# Nanobody recognition of a basic helical surface on ATP synthase subunit delta

An arginine projects from a helix near the N terminus of bacterial ATP synthase subunit delta, offering a binder both a positive charge and a long aliphatic stem. The nanobody variants compared here address the surface around it. Every structure is a prediction, and every statement about binding is inferred from those models, not measured.

Target sequence: MRDIRVATRYAGALLESAHELGVVDAVAESYAAVLAIVKDRRDLGIFIESPQVATQEKKDLLRNVFGEQVEPVLLHFFYLLLDKNRIENTGDIGEVFARLVEAERGVIRAQVVTAIDLPADLEEQLGARLNEITGKTVIMEKCVDHAVIGGVKVTLGDKVLDGTVRTNLDLLRKTLEKVPVR

Starting nanobody: EVQLVESGGGVVQPGGSLRLSCAASGFTLSSSYMYWYRQAAGIERELIAYILTDLYIDYVDSVKGRFTISRDNSENTMYLQMNSLRAEDTGLYYCARTPMDDDDDDDNYYAKLHWGQGTLVTVSS

Modelled complex:
């Protein structure tokens, strides 16, 4: 994230506008689609970010390529980014926006560090246990670190798991310790 | 008037723990994006952790798994629990804030943070 402050401010403003218009889900889908197209079509990104192209030409391209495919509030949001010289932040803004929408839907991200790469069935088991423990939808961000004590370490944002949660994780940790280290 | 007052800094041995507090006045924590920064001698201030919502909290890699950010909206206070402290964690720690609902058109204002005065953390043997 090049500048979390800028990304946060613009993503928050977009979310507020999408809420006022009742189109949060539609804007989230539209934004993800735009980012996928720009990733696939590098020529669009180069054109939009070029200082040699007039702002109105960039707005015309965005309207022609995306105008019937995206929510109008998102198209006008991109016009704002062009006017504010923030179009290069579109990717970071989109990432923060998507995560803000996830948060509203009760999605939480957990940092999961394991001593070995998890087999798919144990990964699914861990995910199901984390969902059960938190009462939320948990997305695991996984990392392998051979120095991890106890075979697994889980961090859930600002929440430290209570004694019941720790007991459930201890049982899962014991299961993971039986997996052969390679 | 917007104020952020950090406290809880001190001297601690490597492997020790500290809990920093950021007491806020003049605004409500739940209406703002909140950040922790630190500044070691001779380098610029670096972002280390932030809370955008109760479900959207993130950390830089160097502190993941050791530091935990939290907030208590009833006390209007943000916290940074720092465990397994290392010599590299020595520095001046700042909390910072950006309002969620600011409608100012100035781009510099949109990126502008409100800062506390900082609290010093020293990790030494």

That arginine, target R9, initially forms a salt bridge with binder D102. Target I4, R5 and T8 lie on the same helix, while the binder's CDR2 reaches a second helix bearing V96, R99, L100 and A103. Numbering is sequential along each chain and follows no antibody scheme. Each step makes a change to the reference, the best design so far, and is judged against it.

## CDR3 and CDR2 around the target helices

The first step, K112W, replaces a CDR3 lysine that has no stable contact with the target. The change is predicted to diminish binding severely. No reliable binding mode emerges, so contacts cannot explain the loss, although the loop in this form may accommodate an indole poorly.

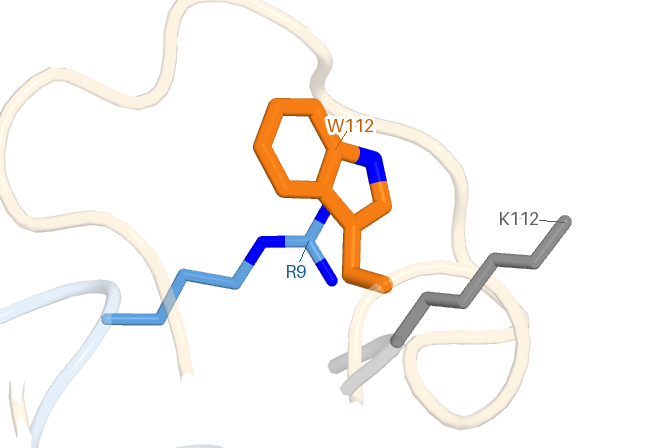
Binder K112W near target R9, with the old side chain in gray, the new one in orange and target residues in blue. Each close-up shows one of several predicted models, with close polar atoms joined by dashes; the text goes by what most predictions agree on, which may be fewer bonds.

In CDR2, D54H exchanges an aspartate that likewise lacks a steady partner. The modelled interface deteriorates sharply, and the nanobody can no longer be placed with confidence. The aspartate may help shape its loop, a role that needs no direct contact.

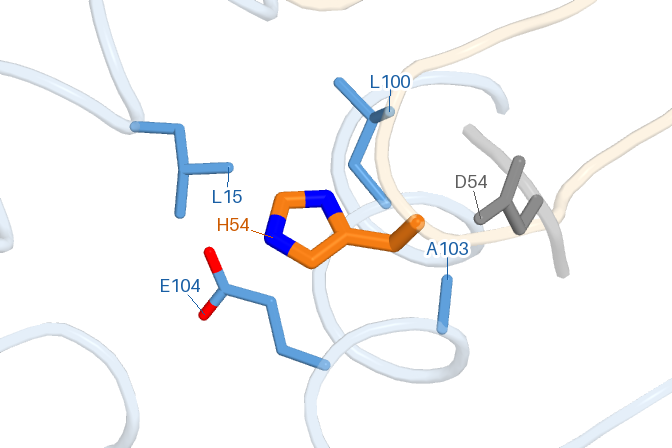
D54H, laid onto the reference pose, with target L15, L100, A103 and E104.

L52W enlarges a CDR2 leucine that rests against target T8. This is expected to reduce affinity greatly. The complex has no well-defined arrangement, plausibly because the space beside the helix is too tight for tryptophan. The starting design remains the reference.

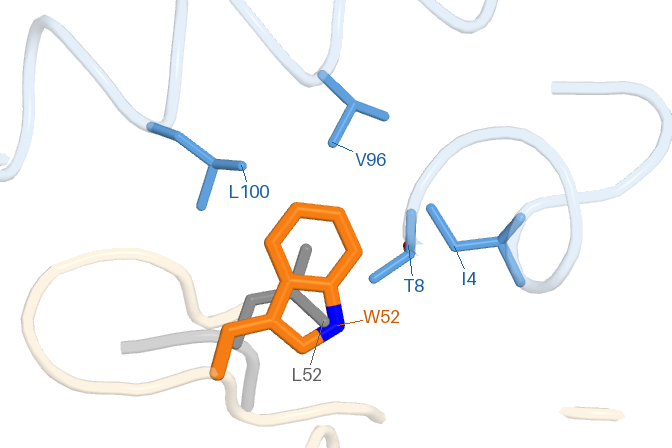
L52W, laid onto the reference pose, with target I4, T8, V96 and L100.

## Along the N-terminal helix

At the base of CDR3, T98L replaces a threonine with no persistent target contact. The change is predicted to boost binding and is carried forward. L98 lies against target T8 and R9, suggesting that the longer, nonpolar side chain reaches the threonine's methyl group and the arginine's stem.

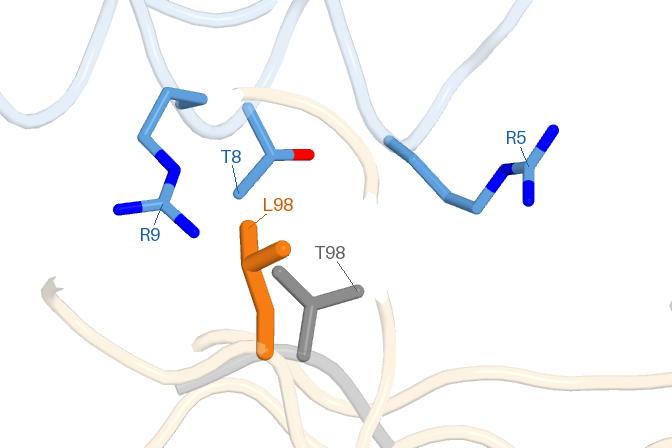
T98L beside target R5, T8 and R9.

With L98 present, K112W is applied again to a lysine that still has no regular partner. The modelled interface deteriorates, and lysine stays. W112 does meet target V6 and R9, binder Y37 gains a hydrogen bond to target R5, and binder D105 and D107 form salt bridges with target K84 and R86, respectively. These apparent gains leave the decline unexplained.

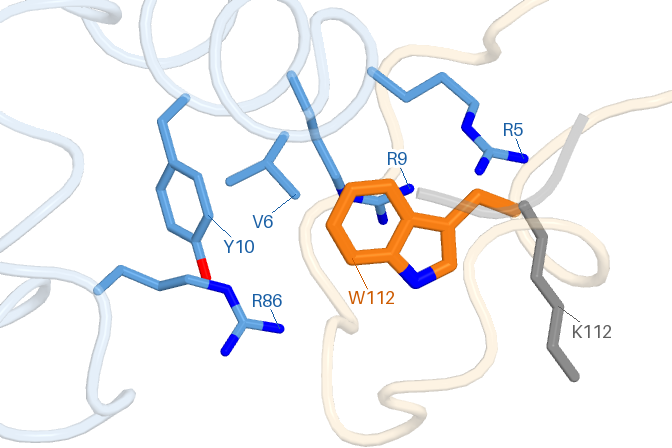
K112W with target R5, V6, R9, Y10 and R86.

Y35E puts glutamate in place of a CDR1 tyrosine that covers target I4 and hydrogen-bonds to T8. A large reduction in affinity is expected, and the change is set aside. No dependable pose remains. Glutamate probably cannot reproduce the ring's packing, and burying its charge beside isoleucine would be costly.

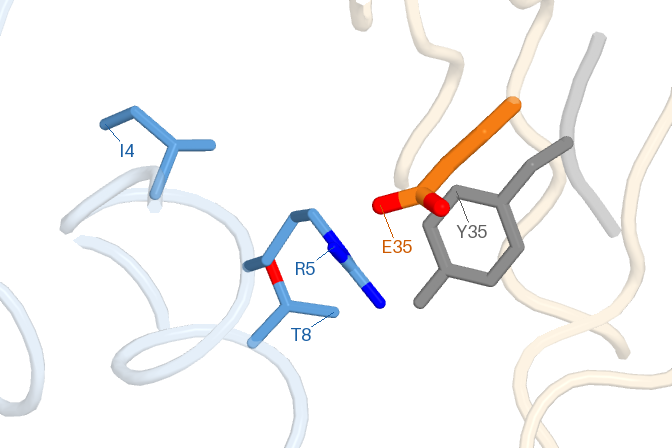
Y35E beside target I4, R5 and T8.

## The charged flanks

I57M alters a CDR2 isoleucine that only grazes target R99 and D158. Predicted binding is essentially unchanged, so the reference keeps isoleucine. Methionine brushes the same residues and G157, apparently adding little useful packing at this edge.

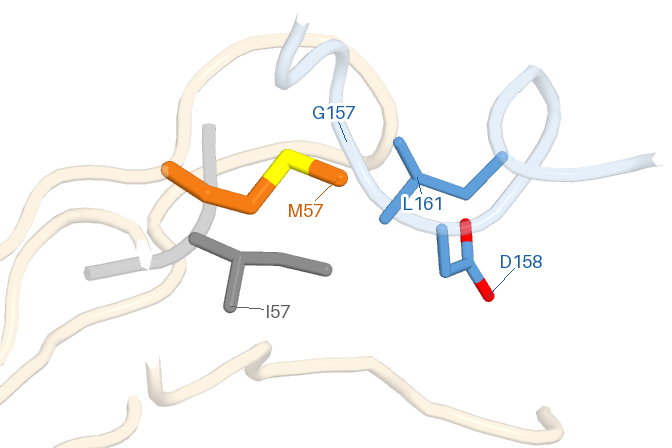
I57M near target G157, D158 and L161.

On the CDR3 side, Y110D replaces a tyrosine in marginal contact with target R5 and R9. The change is expected to enhance affinity greatly, and the variant becomes the reference. D110 itself only skims target R5 and R86, but its neighbours engage: binder Y109 meets target K84, while binder A111 contacts target V6 and makes a backbone hydrogen bond to R5. A small acidic residue probably suits these basic surroundings and lets the loop settle differently.

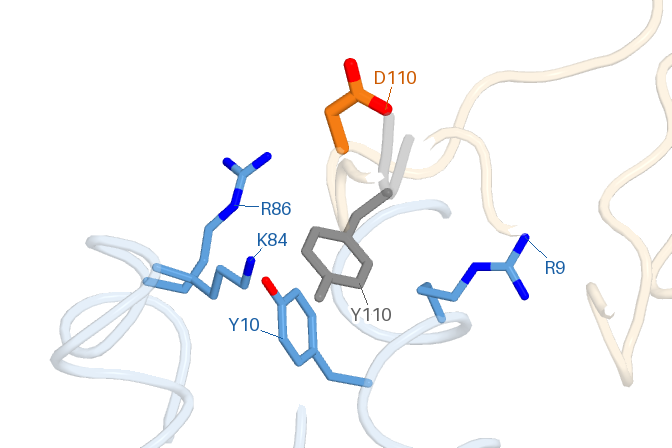
Y110D among target R9, Y10, K84 and R86.

K112W is now made alongside both L98 and D110, where the lysine lightly touches target R5. The modelled interface improves, and tryptophan is retained. It lies across target R5, V6 and R9, while binder Y59 and K64 gain packing and a salt bridge, respectively, with target D158. There are costs: binder D58 approaches the like charge of D158, P99 loses its backbone hydrogen bond to target R9, and Y109 leaves target Y10 and K84. Only Y110D separates this background from the previous attempt, so the aspartate may arrange CDR3 in a way that makes the indole useful.

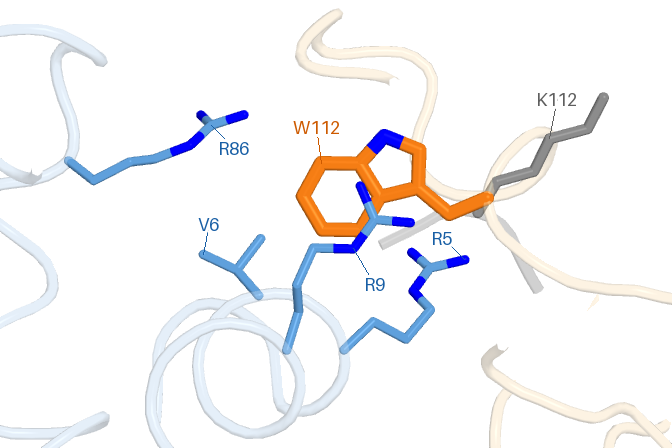
K112W with target R5, V6, R9 and R86.

## CDR2 side chains and the acidic stretch of CDR3

L52K introduces a charge where the CDR2 leucine still sits against target T8. It is predicted to diminish binding drastically, with no convincing placement of the nanobody, and leucine stays. Together with L52W, this suggests a position that needs both nonpolar character and moderate size.

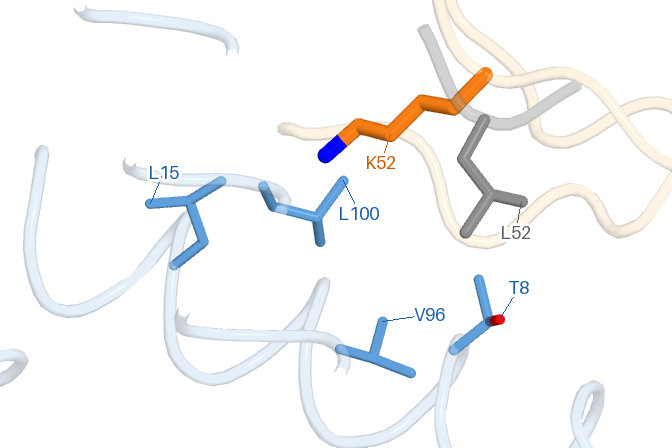
L52K, laid onto the reference pose, with target T8, L15, V96 and L100.

D105H removes a CDR3 aspartate that lies against target K84 and forms a salt bridge with it. Expected affinity stays about level, and the reference stands. Histidine makes only glancing contact with target R9, and binder D104 loses its backbone hydrogen bond to that arginine. The salt bridge seems dispensable, perhaps because water competes for both charges.

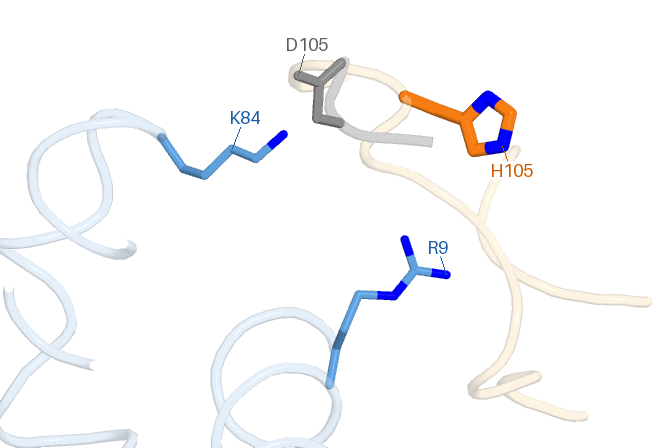
D105H near target R9 and K84.

I57L substitutes an isomer for the isoleucine at the fringe of target R99 and D158. The change is expected to reduce affinity and is not kept. Leucine finds no steady partner. Although binder L52 gains target L100, the salt bridges from binder D58 to target R99 and from K64 to target D158 disappear, as does the contact of Y109 with target D3. Since methionine is tolerated, leucine's particular shape may disturb the neighbouring residues.

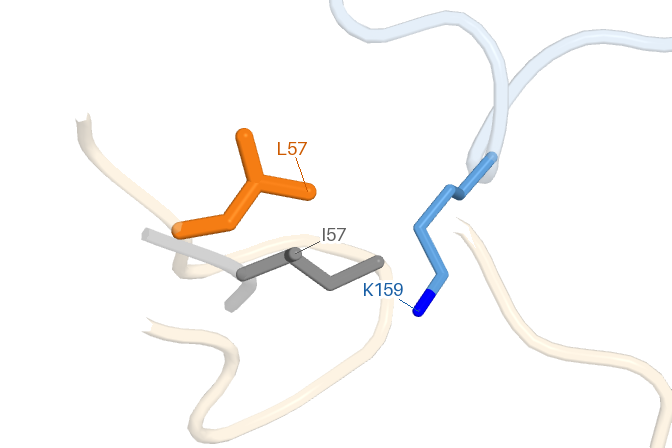
I57L near target K159.

## Aromatic residues around the target's N terminus

Y109L replaces a CDR3 tyrosine that contacts target D3, R5, V6 and R86 and hydrogen-bonds to R86. Predicted binding scarcely moves, and the reference is unaltered. Leucine keeps D3, R5 and V6 but not R86. Among other adjustments, binder D102 gains a backbone hydrogen bond to target R9, and K64 loses its salt bridge. Nonpolar bulk appears sufficient here.

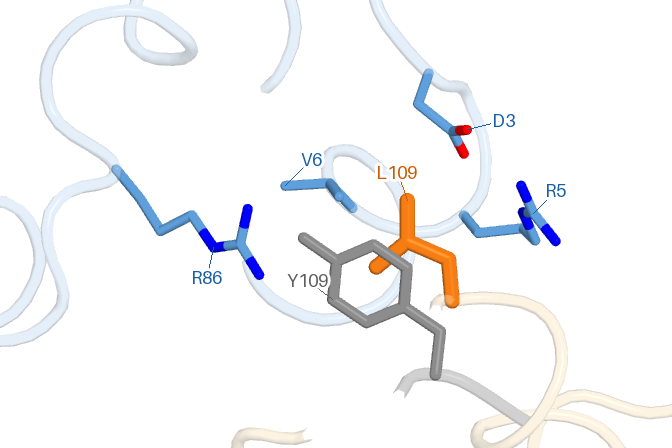
Y109L with target D3, R5, V6 and R86.

Y50R changes a CDR2 tyrosine that leans on target I4. The modelled interface deteriorates, so tyrosine remains. Arginine keeps I4, reaches target M1 and hydrogen-bonds to the backbone of R2, while binder L47 and V60 also meet M1. However, binder Y35 loses target R5, and Y109 loses target D3. Contacts with a possibly mobile chain end may be poor compensation for an aromatic face against isoleucine.

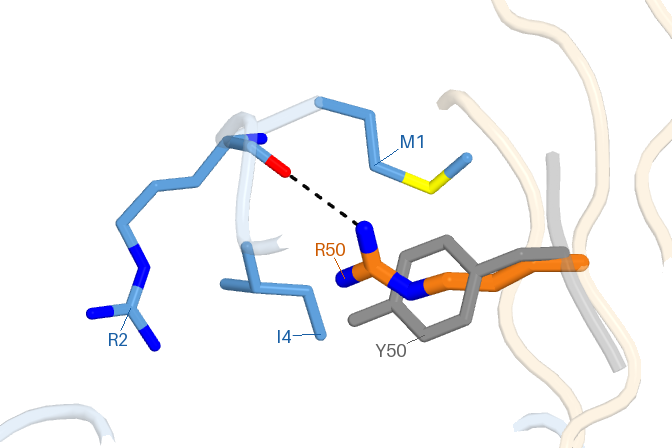
Y50R beside target M1, R2 and I4.

W112G removes the CDR3 side chain spanning target R5, V6 and R9. This is predicted to diminish binding and is not adopted. Glycine hardly reaches R9, and the nanobody shifts. Binder P99 and N108 gain backbone hydrogen bonds to R9, and D107 pairs with target K84, but Y35 and Y59 lose target R5 and D158, respectively. Lost packing and added loop flexibility are both plausible causes.

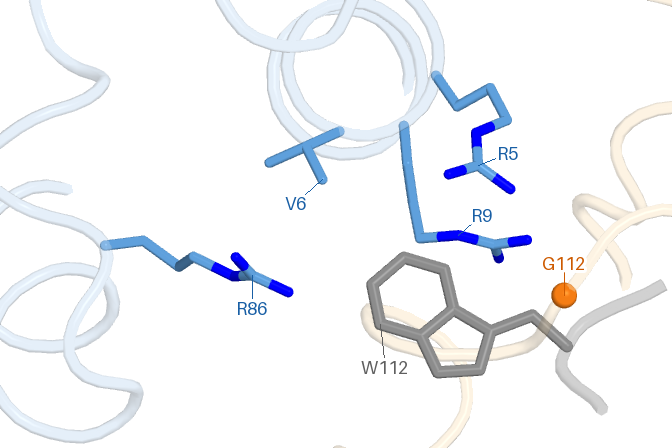
W112G with target R5, V6, R9 and R86.

## The interface as a whole

The best design combines T98L, Y110D and K112W, which together are expected to enhance affinity greatly over the start. Its interface is modelled with confidence.

Final nanobody: EVQLVESGGGVVQPGGSLRLSCAASGFTLSSSYMYWYRQAAGIERELIAYILTDLYIDYVDSVKGRFTISRDNSENTMYLQMNSLRAEDTGLYYCARLPMDDDDDDDNYDAWLHWGQGTLVTVSS

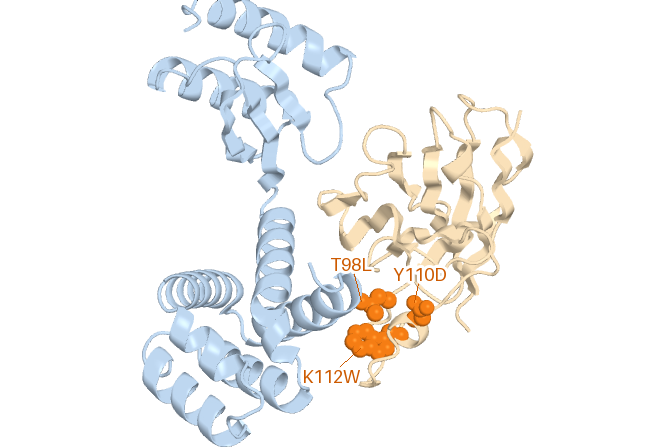
The final complex, with the target in pale blue, the binder in pale orange and side chains that differ from the start as orange spheres.

The predictions favor a binder that covers the target's N-terminal helix with fitted nonpolar side chains: tyrosines at binder positions 35 and 50 against I4, and leucines at 52 against T8 and at 98 against T8 and R9. Aspartate is favored at 110, where it ultimately forms a salt bridge with target R5. Tryptophan at 112 covers target R5, V6 and R9, but helps only in the background containing D110. On the other flank, binder L55 and Y56 cover the second helix and D58 pairs with target R99, although none is varied here.

Positions 105 and 109 tolerate histidine and leucine, respectively, and 57 accepts methionine but not leucine. The models disfavor extra bulk or positive charge at 52, glutamate at 35, arginine at 50, glycine at 112, and histidine in place of D54, even though that aspartate makes no steady contact with the target.